The target is FeoA from Candidatus Koribacter versatilis.

Target sequence: MAAKAAARKPGVSLDRVPNHTEIEIVALPNDVEHVKMLGQLGIREEERAHVRAIAPMGGPILLEIGGSAVAIARGVAKRIRVRVV

Starting minibinder sequence: PSLREYEVEFASPSPRRGKGWTGILVFVIEENPTAEELAELAGRAFELFRKLPGEDAPPPPPPGFEDDDDYVIALRPIPPQ

The predicted pose of the binder on its target:
Amino acid sequence: MAAKAAARKPGVSLDRVPNHTEIEIVALPNDVEHVKMLGQLGIREEERAHVRAIAPMGGPILLEIGGSAVAIARGVAKRIRVRVV
Amino acid sequence: PSLREYEVEFASPSPRRGKGWTGILVFVIEENPTAEELAELAGRAFELFRKLPGEDAPPPPPPGFEDDDDYVIALRPIPPQ
Repeated sequence: MAAKAAARKPGVSLDRVPNHTEIEIVALPNDVEHVKMLGQLGIREEERAHVRAIAPMGGPILLEIGGSAVAIARGVAKRIRVRVV
Repeated sequence: PSLREYEVEFASPSPRRGKGWTGILVFVIEENPTAEELAELAGRAFELFRKLPGEDAPPPPPPGFEDDDDYVIALRPIPPQ
């Protein structure tokens, strides 16, 4: 039924989020090893994070999660869905 | 200005051999780096990993992910002793 699809929070891709923005992670790449790798670094669904820096010229996006800094390449960031909070 | 050790943990996507981690480097930088300085450090650490010889190089990307931007880097300050 269409109601189940309407209940989803679509989010935006992480690479579109402006600097200095607080986010909540909504979805990770649909790949078991990416989910495992990101989770080991603190990047999990429903986790809060803060975009601290966006490096120029296609460089990585720096997130602060749980007091740690994690730099995420743009290819990975395009596949992470977040909600601005 | 004080100096502090930062552990820079490089992780790559694992489908290409089941490996989620490729290496750890320790950098000594000024304490309280800006977010922009940390982002630049991450980029430099990635470039160093790309240039490691032979067996120390990061594993190749999986098929369909042949670009170099499929990595994540954690930067953690090492507690002072």

All structures and effects on binding described here are computed estimates, untested by experiment.

Should I prioritize E9W+P13F+D69V when choosing binders to make? No, predicted binding falls relative to the parent sequence, meaning the best design so far. In the parent, binder Glu9 grazes target Leu41, Pro13 rests on target His34, and Asp69 hydrogen-bonds to target Gly75. The variant has no reliable modeled pose, so no single swap can be blamed.

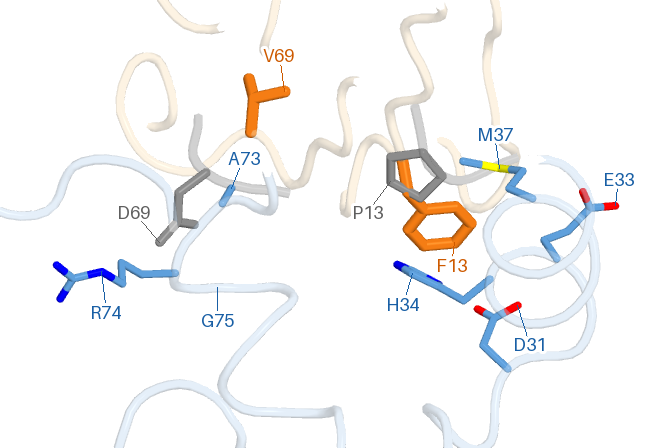
P13F and D69V near target His34 and Gly75, with old side chains in gray, new ones in orange and target residues in blue. The close-ups each come from a single predicted structure, whose polar contacts are dashed; the text follows the consensus of the predictions, so the two can differ.

Does A35G+L38K+F65M reduce affinity? Yes, predicted affinity decreases, and the binder's placement becomes uncertain. In the parent's helix, Ala35 meets target Arg52 and Leu38 meets target Leu62, while loop residue Phe65 brushes target Arg79. Glycine may loosen the helix, and lysine brings charge to a nonpolar contact.

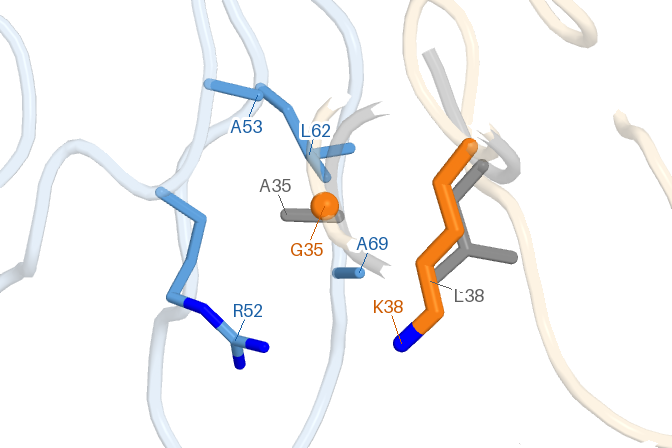
A35G and L38K near target Arg52 and Leu62.

How does affinity change with D70I? Predicted affinity falls. The binder's loop residue Asp70 hydrogen-bonds to target His34, which an isoleucine side chain cannot do. No dependable pose emerges, but this lone swap suggests that the position prefers a polar group.

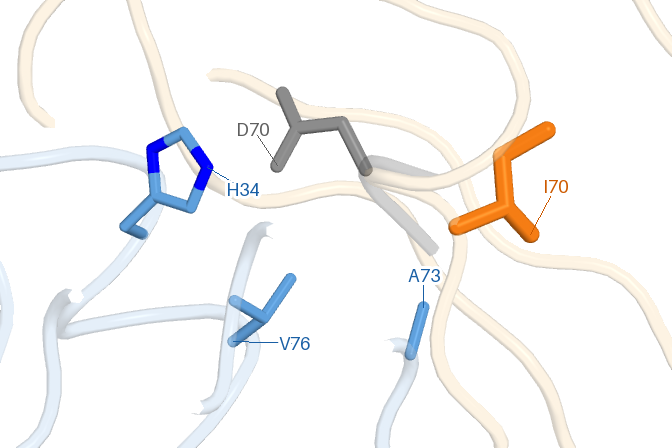
D70I overlaid on the parent's pose, near target His34, Ala73 and Val76.

Would ordering L75V give me a better binder? No, it is predicted to be worse, with no clear docking position. Leu75, in the binder's third strand, shares backbone hydrogen bonding with target Ala69 and packs against it. Valine is shorter and branches closer to the backbone, so it may fit less well.

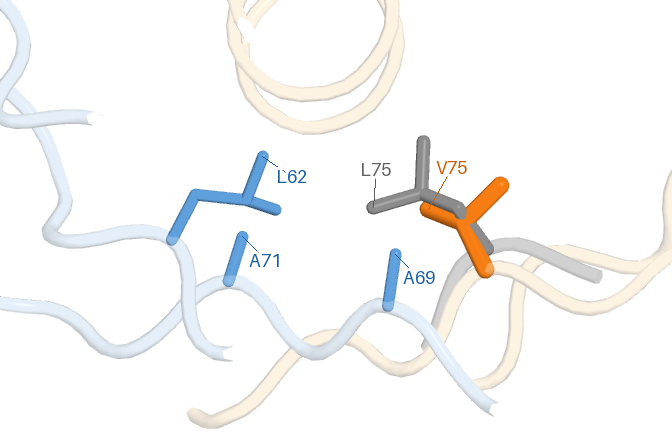
L75V near target Leu62, Ala69 and Ala71.

Could E9D+A39K+D69N boost binding? No, modeling suggests weaker binding and leaves the pose unresolved. Binder Glu9, near target Leu41, is shortened, and Asp69, bonded to target Gly75, loses its charge. Helix residue Ala39 lies close to target Ala53, Ala55, Pro60 and Leu62, a nonpolar patch that may suit lysine poorly.

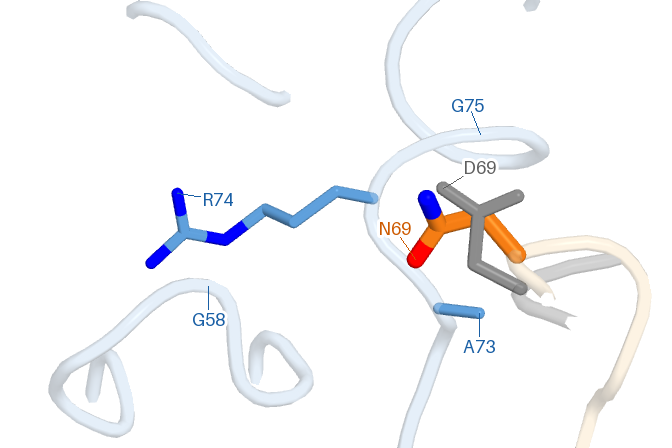
D69N near target Ala73, Arg74 and Gly75.

Is binding worse or better with E9F+I73V? Neither, as predicted binding is about unchanged. In the binder's first strand, Phe9 packs against target Leu41, which glutamate only skimmed. Binder Val73 keeps isoleucine's backbone hydrogen bonding to target Ala71. The added packing brings no net benefit, and the parent sequence stays.

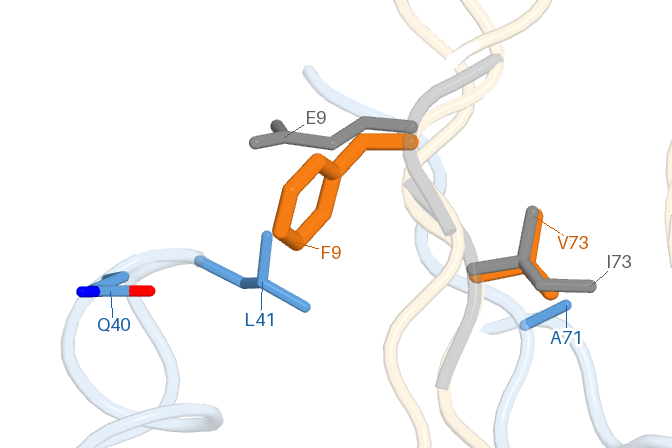
I73V and E9F near target Gln40, Leu41 and Ala71.

Does L38I deserve priority? Not particularly, since predicted binding stays about level. Binder Ile38 retains leucine's contact with target Leu62 and also reaches Ala71. The binder gains packing on target Ala55, Pro60 and Leu41 but loses it on Arg52 and Ala69. These shifts may cancel, and the swap is not kept.

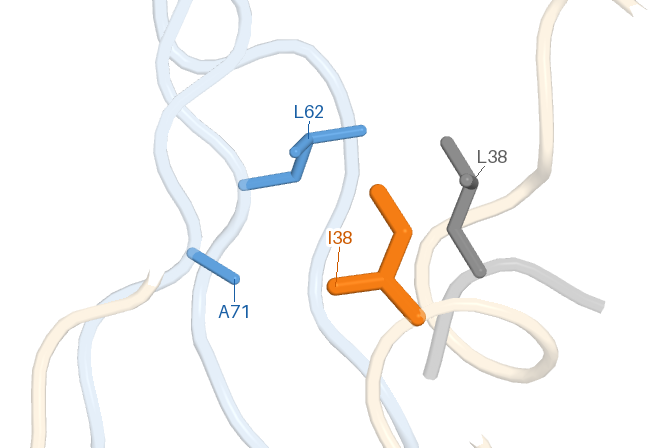
L38I near target Leu62 and Ala71, with the old binder overlaid on the new pose.

Does F65H+D69K reduce affinity? Yes, computed affinity drops, and no trustworthy pose remains. Binder Phe65 lies near target Arg79, and Asp69 bonds to target Gly75. Reversing the charge at 69 may be unfavorable beside target Arg74, though the histidine could also contribute.

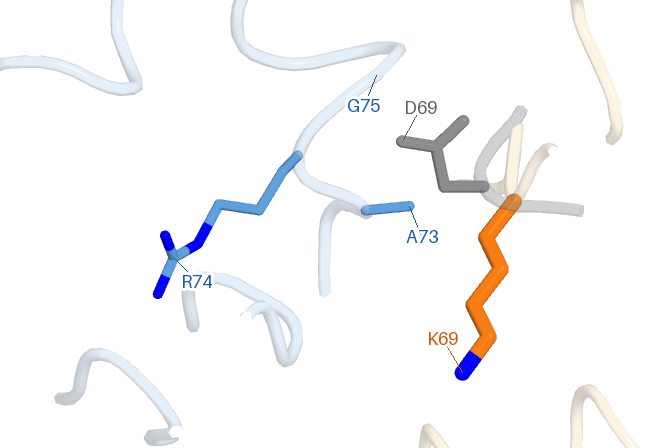
D69K near target Ala73, Arg74 and Gly75.

What does A74R do to affinity? Predicted affinity rises. In the binder's third strand, Ala74 only skims target Leu41, Ala69 and Val70. Arginine packs against Leu41 and hydrogen-bonds to the backbone of target Gln40, plausibly because it combines a long nonpolar stem with a polar tip. Although binder Leu75 loses its packing on Ala69, this variant becomes the parent sequence.

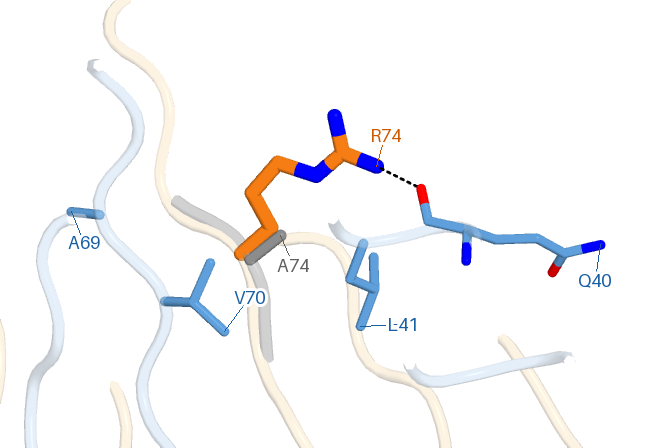
A74R near target Gln40, Leu41, Ala69 and Val70.

Would ordering K19R+A39R give me a better binder? No, a much worse one is predicted, without a credible pose. Binder Lys19 sits in a loop near target Glu33, and arginine preserves its charge. Binder Ala39 faces the patch around target Pro60 and Leu62. Crowding there is the likelier problem, though neither swap is tried alone.

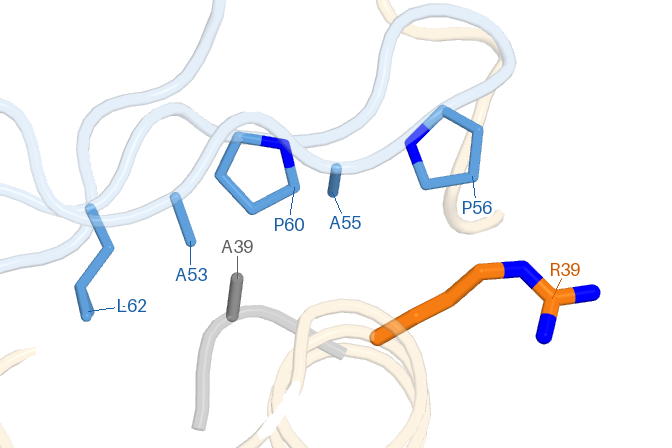
A39R overlaid on the parent's pose, near target Ala53, Ala55, Pro60 and Leu62.

Could P13K+P15H+T22L boost binding? No, predicted binding drops sharply, and the complex is poorly defined. Binder Pro13 nestles against target Glu33, His34 and Met37, whereas Pro15 and Thr22 make no lasting target contact. Removing both prolines may sacrifice that fit along with local rigidity.

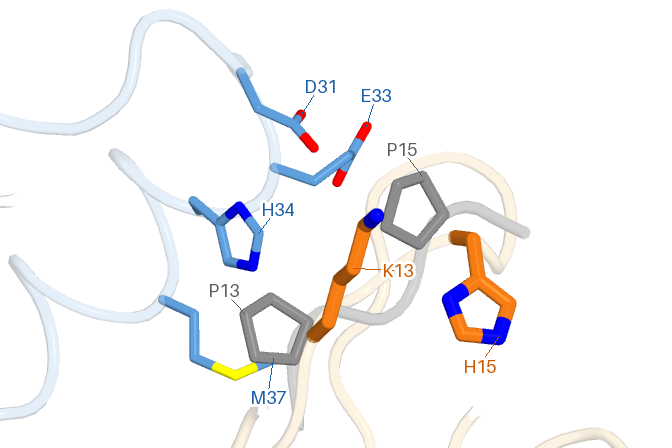
P13K and P15H near target Glu33, His34 and Met37.

Is binding worse or better with L3M+A35F+D70N? Better, by prediction, and all three swaps enter the parent sequence. Binder Phe35 extends alanine's contact with target Arg52 to Leu62 and Glu64. Binder Asn70 gives up aspartate's hydrogen bond to target His34 and salt bridge to Arg79, while position 3 still has no stable target contact. Binder Arg74 and Leu75 also gain packing along target Ser68 to Val70. The aromatic ring is a plausible contributor, but its effect is not isolated.

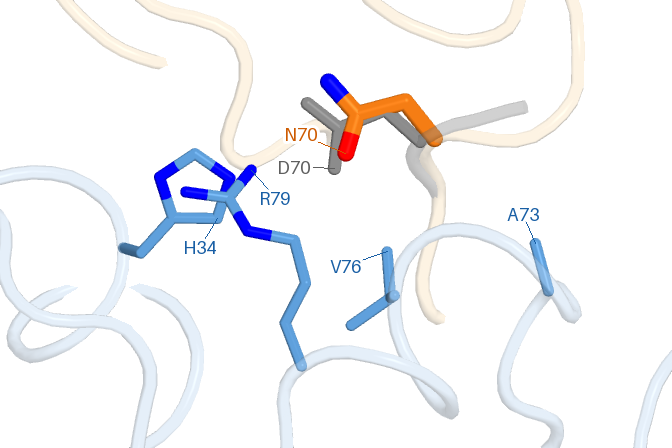
D70N near target His34, Ala73, Val76 and Arg79.

Should I prioritize K19R+L75R? No, predicted binding falls steeply, and the pose is uncertain. Binder Lys19 just reaches target Glu33, while Leu75 pairs with and packs on target Ala69. Like the earlier valine, arginine may fit leucine's nonpolar site poorly, although K19R could share the blame.

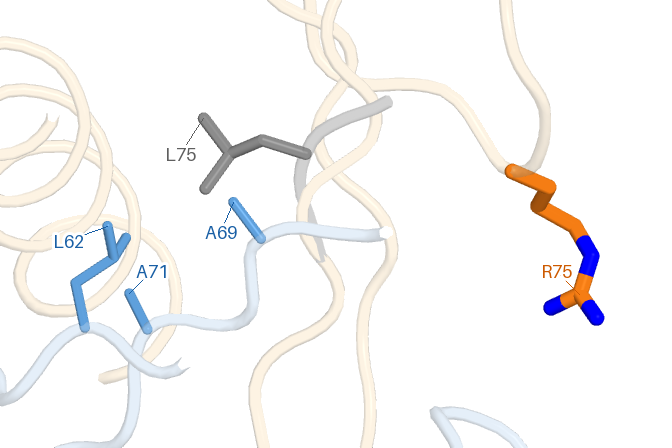
L75R overlaid on the parent's pose, near target Leu62, Ala69 and Ala71.

Does S12V reduce affinity? No, predicted affinity increases, and the swap joins the parent sequence. Serine and valine both make only glancing contact with target Met37, so contacts do not explain the gain. Valine favors strands and may steady the binder's first one.

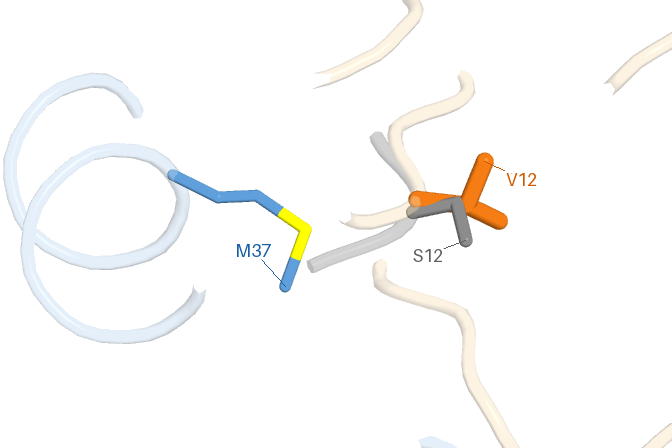
S12V beside target Met37.

How does affinity respond to A42M? Predicted affinity falls a long way, and no convincing pose is found. Ala42, in the binder's helix, lightly touches target Ala71. Methionine is also nonpolar but much longer, which suggests that space here is tight.

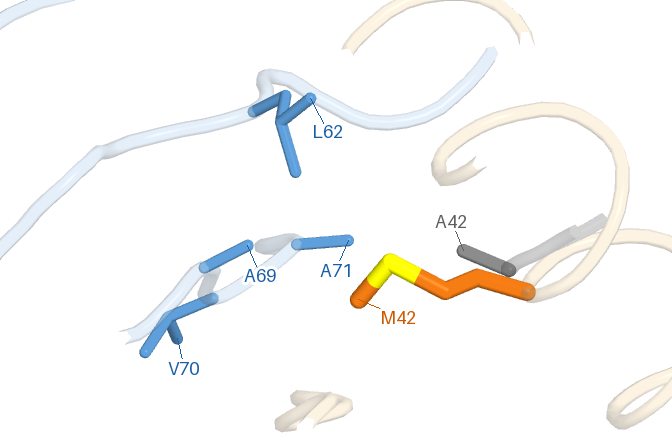
A42M near target Leu62, Ala69, Val70 and Ala71.

Would ordering Y71K give me a better binder? No, it is expected to be far worse. Binder Tyr71 packs against target Pro60 and Ala73. Lysine keeps the backbone hydrogen bonding to Ala73 but loses the packing, and binder Asp69 loses its backbone pairing with target Gly75. Binder Phe46 takes up contact with Pro60 and Ala73, apparently without compensating for the missing ring.

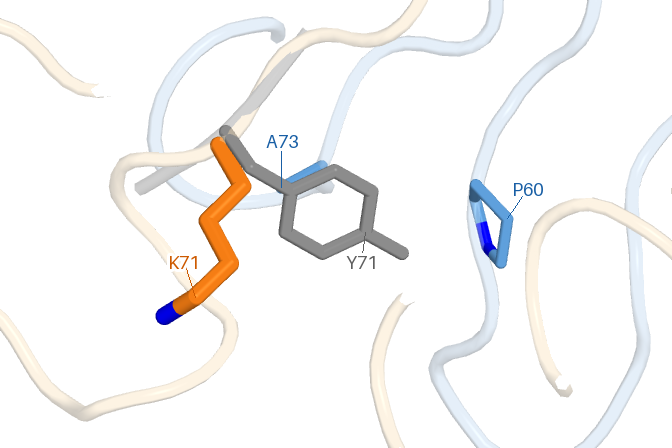
Y71K near target Pro60 and Ala73.

Could G20V+I73V boost binding? Yes, modeling points to stronger binding, and both swaps enter the parent sequence. In the binder's second strand, Gly20 hardly reaches target Glu33, whereas valine packs on Glu33, Lys36 and Met37. The backbone of binder Gly18 gains hydrogen bonds to Glu33 and Lys36. Binder Val73 keeps its backbone pairing with target Ala71 and adds packing there, while Leu75 loses packing on target Ala69. Since I73V was neutral alongside E9F, Val20 seems the likelier contributor, but it is never tried alone.

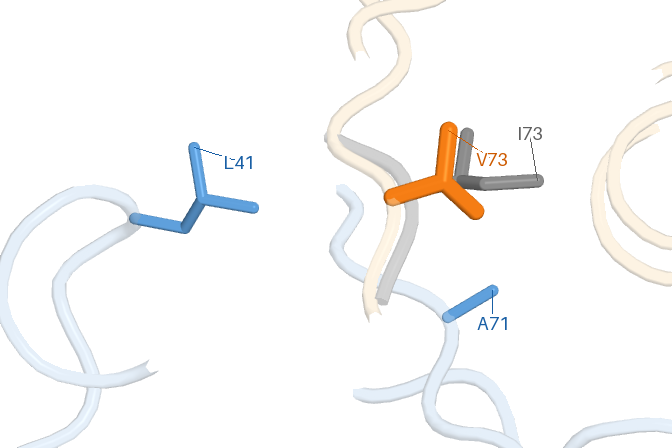
I73V near target Leu41 and Ala71.

Is binding worse or better with S14E+E40R+D69L? Much worse, by prediction. Binder Leu69 keeps backbone pairing with target Gly75 but loses aspartate's other interactions with Gly75 and Val76. Binder Glu14 lacks serine's faint contact with target Glu33, perhaps through charge repulsion, while position 40 still just brushes target Pro56. Binder Gly18 loses its hydrogen bonds, and Val20 leaves target Lys36. A new salt bridge from binder Asp68 to target Lys78 and added packing on Val76 do not appear to compensate.

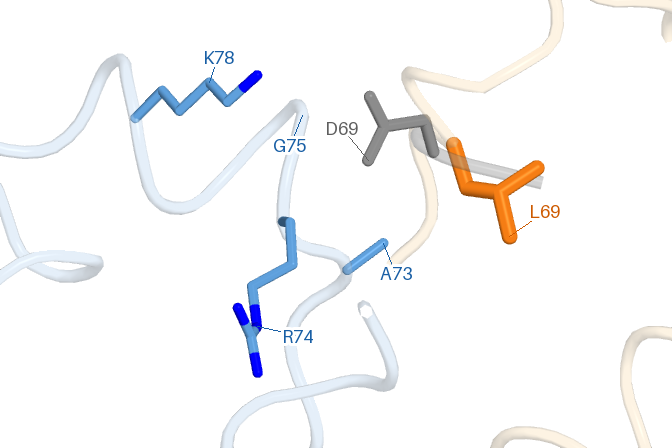
D69L near target Ala73, Arg74, Gly75 and Lys78.

Should I prioritize R17T+G64S+Y71F? No, predicted binding falls. Binder Phe71 preserves tyrosine's contacts with target Pro60 and Ala73. The binder's loop positions 17 and 64 lose their light contacts with target Glu33 and Arg79, respectively. Despite gains at target Gln40, Arg74 and Val76, binder Gly18 again loses its hydrogen bonds and Val20 its packing on Lys36. A disturbed loop around Gly18 could explain the decline, though the swaps cannot be separated.

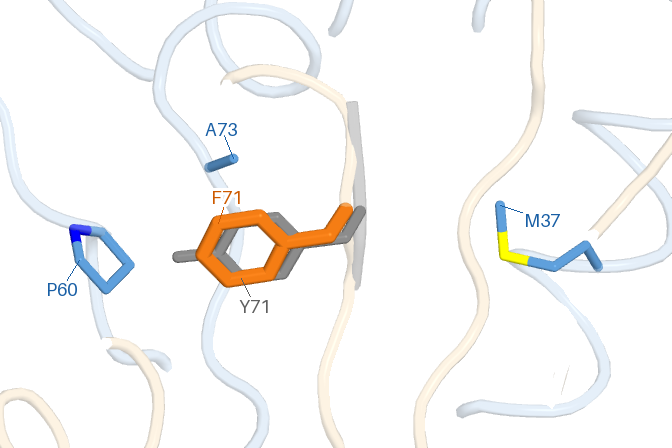
Y71F near target Met37, Pro60 and Ala73.

The best design carries L3M+S12V+G20V+A35F+D70N+I73V+A74R. It has a confidently modeled interface and is predicted to bind far better than the starting minibinder.

Final sequence: PSMREYEVEFAVPSPRRGKVWTGILVFVIEENPTFEELAELAGRAFELFRKLPGEDAPPPPPPGFEDDDNYVVRLRPIPPQ

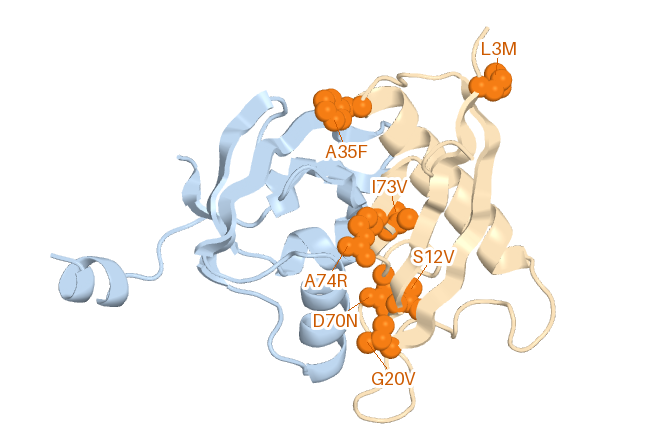
The final complex, with the target in pale blue, the binder in pale orange and side chains that differ from the start as orange spheres.

For this target, the predictions favor a binder strand laid along the target's own, with the backbones of binder residues 69, 71, 73 and 75 bonding to target Gly75, Ala73, Ala71 and Ala69. Along that stretch they favor aspartate at 69, a small polar residue at 70 (the final Asn70 hydrogen-bonds to target His34), an aromatic ring at 71, a branched nonpolar residue at 73 and leucine at 75. Arginine at 74 is favored for its reach across target Leu41, Ser68 and Val70.

Against the target helix spanning Glu33 to Leu41, the favored design places Pro13, Val20, Val72 and the backbone of Gly18, with Val12 nearby and Phe65 also touching His34. Facing target Arg52 and Leu62, the binder's helix accommodates phenylalanine at 35 and leucine or isoleucine at 38, while alanine remains preferred at 39 and 42.

The clearest predicted penalties come from the single swaps D70I, L75V, A42M and Y71K. Evidence from combined swaps also argues, less firmly, against replacing binder Asp69 or Pro13, putting long charged side chains at 38, 39 or 75, and disturbing the loop around Gly18.